# Substitutions in a minibinder against a GreA/GreB C-terminal domain protein

The target was a transcription elongation factor GreA/GreB C-terminal domain-containing protein from *Paenibacillus*.

Target sequence: MNPSFGRGARTQLINQLLYFDEQSSAFLDDFCPQQGKERVNLEKFIEQYTAVLERLLAQDEVQFMQSLYSKVLIGSSVKVKYDDDGLEETFTIVFPTLTAPDKNYVSFLSPMGRQLLLATSGAVLTIEIPAGSFTVTIEEVKYACSGEFTKTG

Starting binder sequence: NEEEELIIEILEEYFEETGEEPDEDELREIFEEYGLANFLSVDDFIVRARQIYRAIKARLKKQ

Structure prediction before any mutation:
């Protein structure tokens, strides 16, 4: 196990926690500006995510590293298998400004990203979107260190 | 919402007419043709379109 990878991942997740603690209102203004149920739901979703981050970051190094391979976070690489045709894809869950279709970088705010976030490796999920639904199995989770909250250039 | 319904209609029509999912270049052309920049970024559109096609294909297999 590479200790510098673990420290890099921990630092990035601490930065996410600090970002949401300090900038969640500005983030919501950018990505869900209208007051209403949707904004409240996103705020609660972010609170749920940060509560999970706090618990993960309180773990010792061994448990923390195990969590990086089992739970989907912002910055995780997630291999899914589609139940309907057996095909597999790997997505990287990122902050919205880092969306990149050519790298399969999907925002944690997208319907797919939201429903994958905080899921556990091995879980079977029904992904629901307005066009319909489809079922995936999470085959593998890794932390890909893609959890930056802005493009750095 | 109405934006998302429009996007779904456009993508369903494309699939019905061609029998195939558009590739990334074709999605960029659709994005420009329908003036979708008023609603979302092209990168967001491409990601959303791919997920919509997963749902469309899953629905068609149940039929």
């Amino acid at each position: 196990m590479n200790p510098s990878f673990g420290r890099g991942a921990r630092t990035q997740l601490i930065n996410q926690l600090l970002y949401f603690d300090e900038q969640s209102s500005a983030f919501l203004d950018d990505f869900c500006p209208q007051q209403g149920k949707e904004r409240v739901n996103l705020e609660k979703f972010i609170e749920q995510y940060t509560a999970v981050l706090e618990r993960l970051l309180a773990q010792d190094e061994v448990q923390f590293m195990q969590s990086l391979y089992s739970k989907v976070l912002i910055g995780s690489s997630v291999k899914v298998k589609y139940d309907d045709d057996g095909l597999e894809e790997t997505f990287t869950i990122v902050f919205p400004t880092l969306t990149a279709p050519d790298k399969n970088y999907v925002s944690f705010l997208s319907p797919m990203g939201r429903q994958l976030l905080l899921a556990t490796s091995g879980a079977v999920l029904t992904i629901e979107i307005p066009a319909g639904s489809f079922t995936v199995t999470i085959e593998e989770v890794k932390y890909a260190c893609s959890g930056e909250f802005t493009k750095t250039g | 919402n109405e934006e998302e319904e429009l996007i779904i209609e456009i993508l369903e029509e494309y699939f019905e007419e061609t029998g195939e999912e558009p590739d990334e270049d074709e999605l960029r052309e659709i994005f420009e043709e329908y003036g979708l920049a008023n609603f979302l970024s092209v990168d967001d559109f491409i990601v959303r379109a791919r997920q919509i096609y997963r749902a469309i294909k899953a629905r068609l297999k149940k039929q």

All structures and binding outcomes here were computational predictions, and none was measured experimentally.

## Helix 1 and the outer positions of helix 3

Round 1 put tyrosine in place of the binder's Lys61, which had rested against the target's Asp84 and hydrogen-bonded to its backbone. The substitution was predicted to be severely damaging. No reliable pose emerged, leaving the cause uncertain, though a flexible, positive side chain probably suited this acidic loop better than a ring.

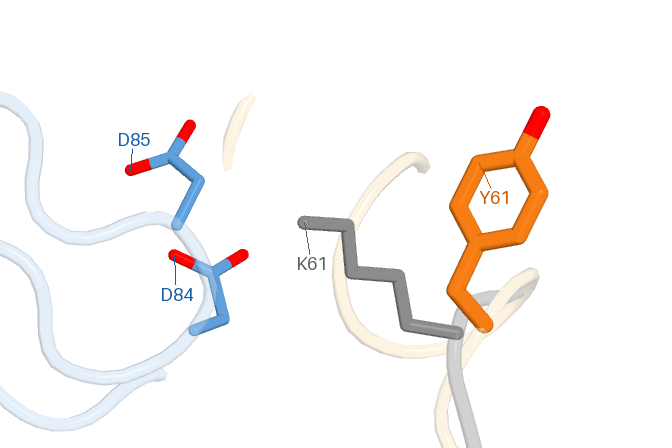
Tyrosine (orange) in place of Lys61 (gray), overlaid on the starting pose, with the target's Asp84 and Asp85 in blue. The close-ups each come from a single predicted structure, whose polar contacts are dashed; a bond that most other predictions lack is treated as absent in the text.

Round 2 combined valine in place of Ile8, which had touched the target's Pro130 and Ala131, with asparagine in place of Arg48, which had no consistent partner. The pair was expected to help and gave a new lead. Val8 kept both contacts, while Asn48 grazed the target's Ser110 and Pro111. Shorter side chains may have let the binder settle differently, but neither could be credited alone.

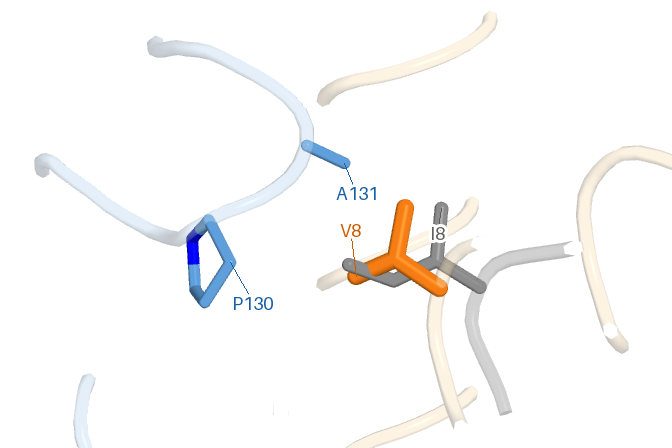
Valine in place of Ile8, beside the target's Pro130 and Ala131.

Round 3 placed aspartate at both Glu4, which had lain against the target's Pro130, and Glu24, a helix 2 residue without lasting target contact. This was predicted to be advantageous, and both substitutions were carried forward. Asp4 still met Pro130 and Asp24 remained unengaged, so the contacts did not explain the gain.

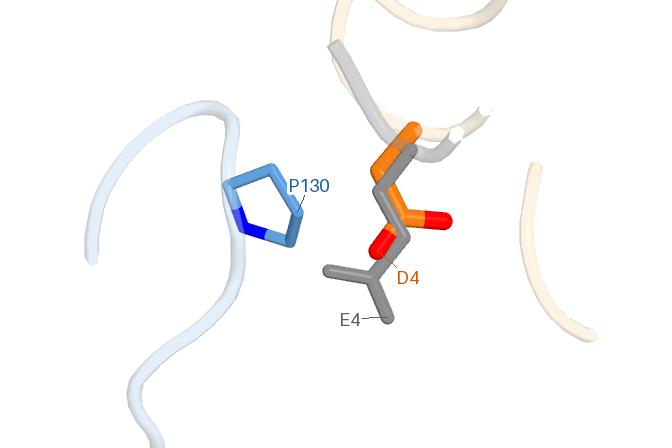
Aspartate in place of Glu4, beside the target's Pro130.

## Helix 3 opposite the target's Phe134

Round 4 introduced leucine in place of Ala55, which had sat against the target's Ile129, Ala131, Gly132 and Phe134. The change was expected to hurt, and the current lead stood. Leucine added the target's Ser133 to these partners, but the binder's Gln51 lost Met112 and its Arg54 lost Phe134. The extra bulk probably held the helix away from the target.

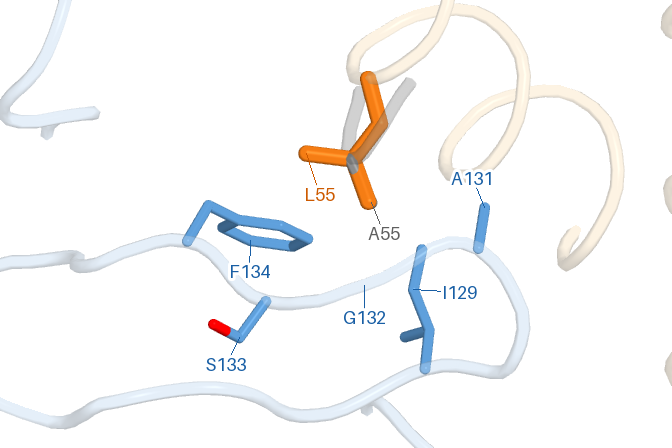
Leucine in place of Ala55, with the target's Ile129, Ala131, Gly132, Ser133 and Phe134.

In round 5, isoleucine took the place of Ala58, which in the current lead only brushed the target's Asp84 and Ser133. Predicted to be advantageous, this variant became the lead. Ile58 packed against the target's Asp84 and Phe134, while the binder's Asp44 gained Thr99 and its Ala55 released Phe134. A medium-sized hydrophobic side chain apparently filled space beside the aromatic ring that alanine had left open.

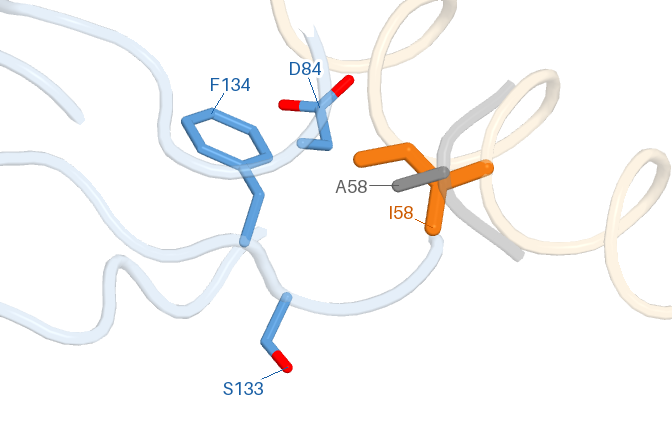
Isoleucine in place of Ala58, with the target's Asp84, Ser133 and Phe134.

Round 6 tested arginine in place of Asn48, lightly touching the target's Ser110 and Pro111, and threonine in place of Ile58, seated on Asp84 and Phe134. The combination was predicted to be damaging and was dropped. Arg48 found no stable partner. Thr58 kept Phe134 and hydrogen-bonded to Asp84, but the binder's Gln51 lost Tyr82 and Phe134. New hydrogen bonds may not have repaid the smaller nonpolar surface, although the returning arginine could also have been responsible.

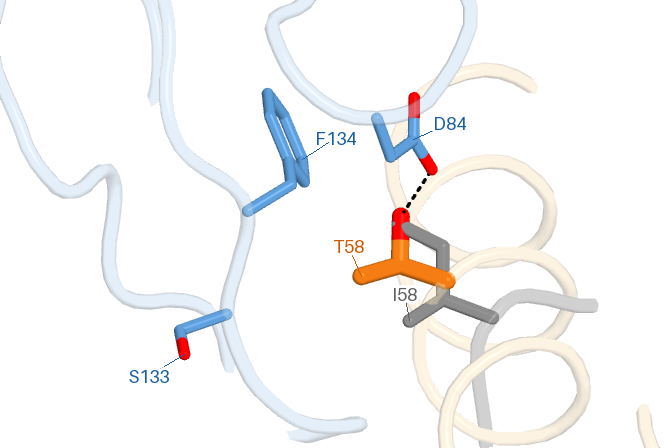
Threonine in place of Ile58, with the target's Asp84, Ser133 and Phe134.

## Helix 3 from the target's Thr99 to its aspartate pair

Round 7 put tyrosine in place of Asp44, which had touched and hydrogen-bonded to the target's Thr99. It was expected to hurt badly and was not kept. The ring lay against the target's Ser107 and Ser110 instead, and contacts appeared elsewhere, including the binder's Leu40 with Phe31. These suggested a shifted pose that did not compensate for the lost polar anchor.

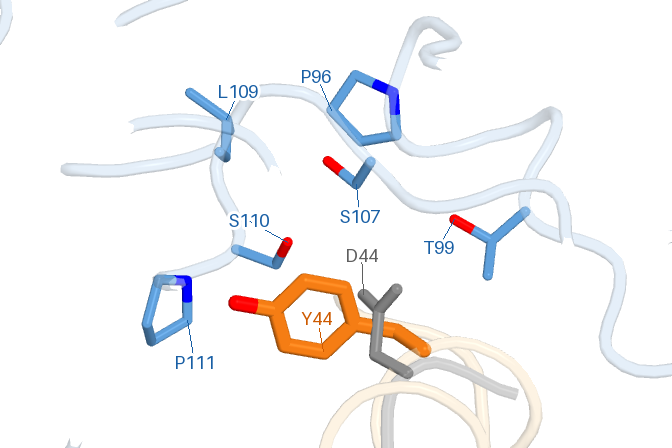
Tyrosine in place of Asp44, with the target's Pro96, Thr99, Ser107, Ser110 and nearby residues.

Round 8 paired leucine in place of Arg50, which had touched the target's Pro101 and hydrogen-bonded to its backbone, with tyrosine in place of Ile58, the neighbor of Asp84 and Phe134. Predicted damage was large, so the lead was unchanged. Leu50 lost touch with the target, whereas Tyr58 kept both partners. Hydrogen bonds from the binder's Asp44 and Gln51 also disappeared. The missing arginine, an oversized ring, or both may have unseated the helix.

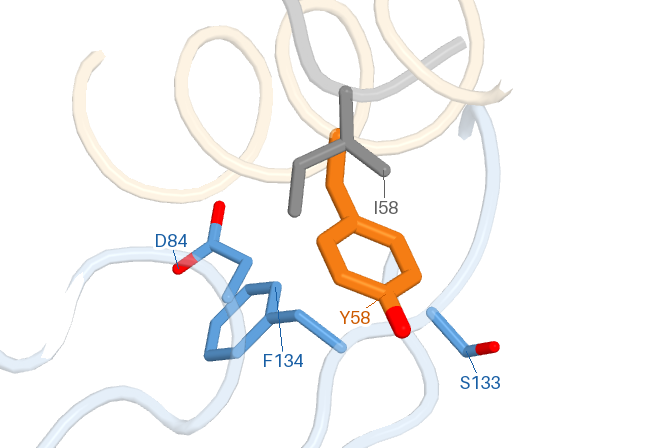
Tyrosine in place of Ile58, with the target's Asp84, Ser133 and Phe134.

Round 9 introduced methionine in place of Val47 and aspartate in place of Arg54. Valine had covered the target's Pro101 and Val106; arginine had lain on Tyr82 and Phe134 and formed salt bridges with Asp84 and Asp85. The pair was predicted to be strongly damaging and was discarded. Met47 additionally reached the target's Phe91, Thr99 and Asn104, but Asp54 retained only Phe134. A negative charge near two aspartates was a plausible cause, though it was not tested alone.

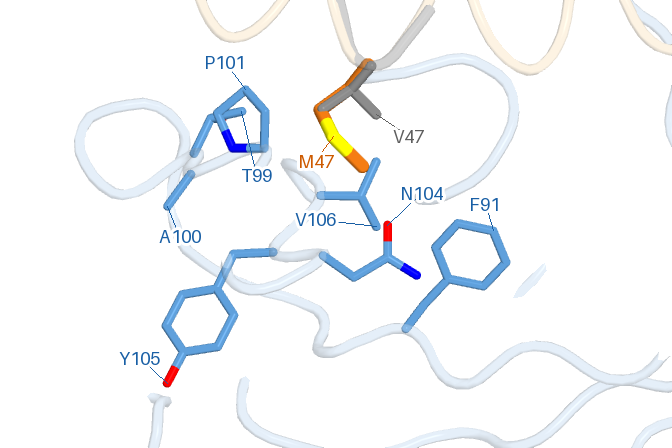
Methionine in place of Val47, with the target's Phe91, Thr99, Pro101, Asn104, Val106 and nearby residues.

Round 10 used tryptophan in place of Asp43, which had rested on the target's Thr99 and Pro101, and methionine in place of the salt-bridging Arg54. These were expected to hurt considerably, and neither was retained. Trp43 kept both partners, but the binder's Asp44 lost Thr99. Met54 preserved packing on the target's Tyr82 and Phe134 without the salt bridges, suggesting that a nonpolar chain did only part of arginine's job.

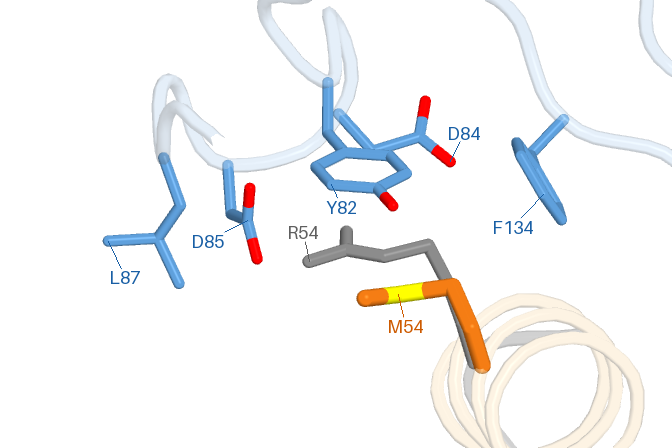
Methionine in place of Arg54, with the target's Tyr82, Asp84, Asp85, Leu87 and Phe134.

Round 11 revisited the same residues and target patches, with glutamate in place of Asp43 and glutamine in place of Arg54. The prediction was again for damage, though less severe, and the lead held. Glu43 kept the target's Thr99 and Pro101, and Gln54 kept Tyr82 and Phe134. The neutral amide could not form salt bridges, which probably contributed.

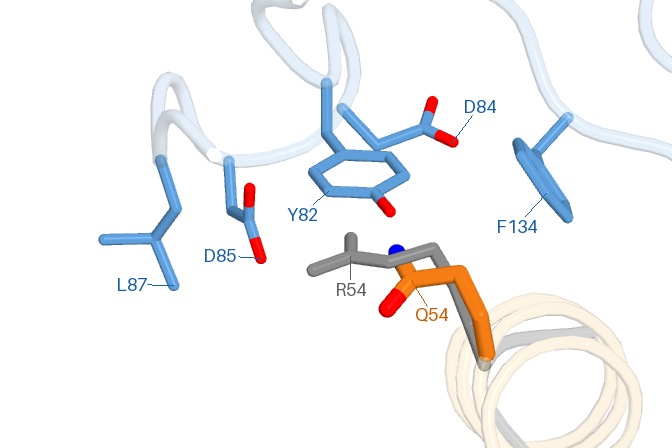
Glutamine in place of Arg54, with the target's Tyr82, Asp84, Asp85, Leu87 and Phe134.

Round 12 combined methionine in place of Gln51 with glutamine in place of Ala55. Gln51 had hydrogen-bonded to the target's Tyr82 amid Met112, Ile129 and Phe134, while Ala55 had touched Ala131 and Gly132. The variant was expected to hurt greatly and was set aside. Met51 gained the target's Phe91 but lost Phe134 and the hydrogen bond, and Gln55 gained no partners. Both the missing bond and crowding at position 55 were plausible causes.

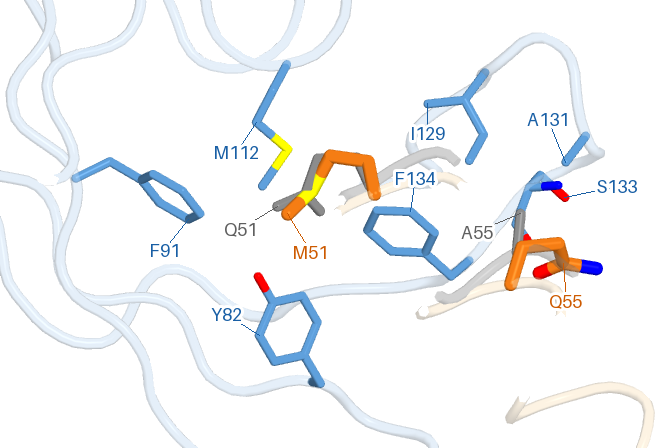
Methionine in place of Gln51 and glutamine in place of Ala55, with target residues including Tyr82, Phe91, Met112, Ala131 and Phe134.

Round 13 put serine in place of Val47, which had covered the target's Pro101 and Val106, and lysine in place of Arg54, the partner of Asp84 and Asp85. This was predicted to be damaging and was not adopted. Lys54 preserved both salt bridges and the aromatic packing, whereas Ser47 merely skimmed the target. Lost hydrophobic contact was the likelier explanation, although lysine might also have been an imperfect substitute.

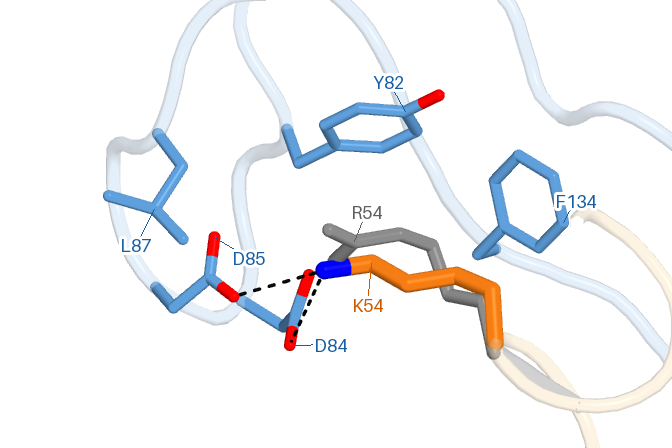
Lysine in place of Arg54, with the target's Tyr82, Asp84, Asp85, Leu87 and Phe134.

## The margins of the interface

Round 14 tested glutamate in place of Asp43, against the target's Thr99 and Pro101, with phenylalanine in place of Asn48, near Ser110 and Pro111. The substitutions were expected to hurt and were left behind. Glu43 kept its partners and Phe48 met the target's Pro111 and Pro130, but the binder's Gln51 lost Tyr82 and Phe134. The same losses had accompanied Glu43 in round 11, so the ring was not necessarily at fault.

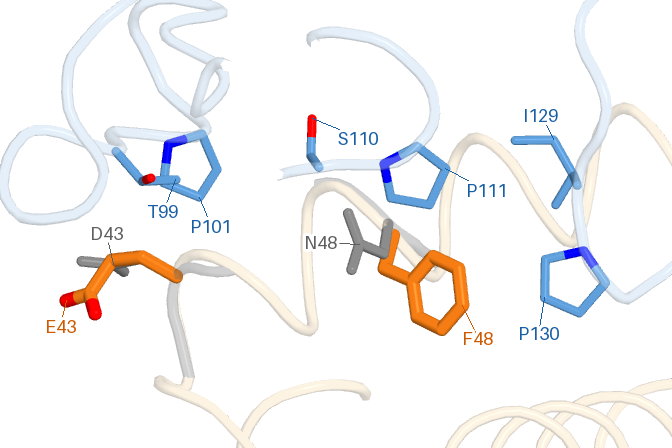
Glutamate in place of Asp43 and phenylalanine in place of Asn48, with target residues including Thr99, Pro101, Pro111 and Pro130.

Round 15 introduced isoleucine in place of Phe39, a binder loop residue with no persistent target contact. It was predicted to be tolerated, with no clear gain, and the current lead remained. Ile39 likewise stayed clear of the target, which probably explained the indifference.

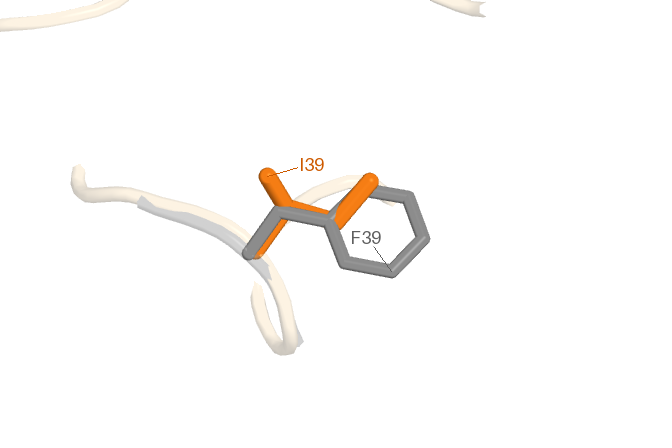
Isoleucine in place of Phe39, with no target residue close enough to show.

Round 16 placed isoleucine at Val8, which had touched the target's Pro130 and Ala131, and tryptophan at Ile56, which had grazed Ala131. Together they were predicted to be damaging and were not kept. Ile8 made the same contacts as valine, Trp56 made no lasting ones, and the binder's Gln51 lost Tyr82 and Met112. Added bulk at either position may have displaced helix 3.

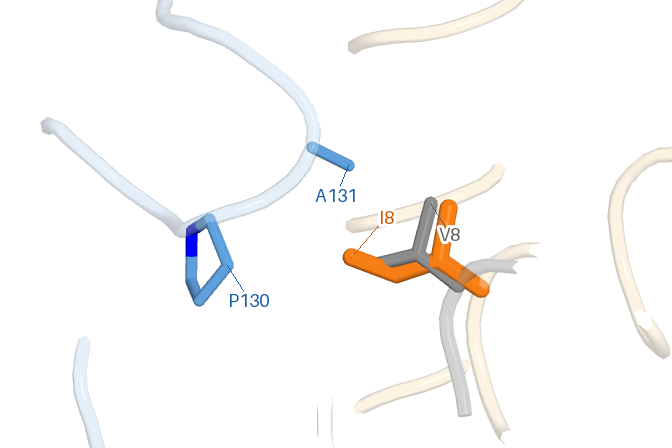
Isoleucine in place of Val8, beside the target's Pro130 and Ala131.

## The interface as a whole

The best design came from round 5 and carried Asp4, Val8, Asp24, Asn48 and Ile58. It was predicted to bind far better than the starting design, with a confidently modelled interface.

Final binder sequence: NEEDELIVEILEEYFEETGEEPDDDELREIFEEYGLANFLSVDDFIVNARQIYRAIKIRLKKQ

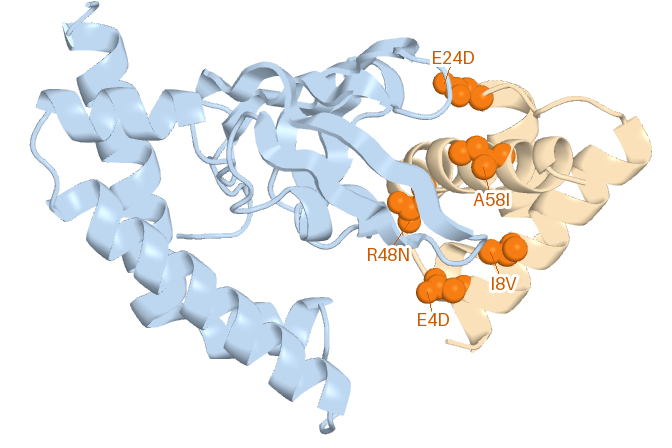
The final complex, with the target pale blue, the binder pale orange and side chains differing from the start as orange spheres.

The predictions favored a binder anchored along helix 3. Near the target's Thr99, Pro101 and Val106, they favored aspartates at 43 and 44, hydrophobic Ile46 and Val47, and a backbone hydrogen bond from Arg50. In the center, they favored Gln51 bonding to the target's Tyr82, and Arg54 combining aromatic packing with salt bridges to Asp84 and Asp85. Farther along, they favored a small residue at 55, a medium hydrophobic one at 58 and lysine over tyrosine at 61, with Arg59 bonding to the target's Ala131 backbone. On helix 1, the shorter Asp4 and Val8 sufficed against the target's Pro130.

Many of these preferences rested on paired substitutions and remained tentative. The predictions disfavored removing the positive charge at 54, enlarging 55, and adding aromatic bulk along helix 3, even when the larger side chain reached more of the target.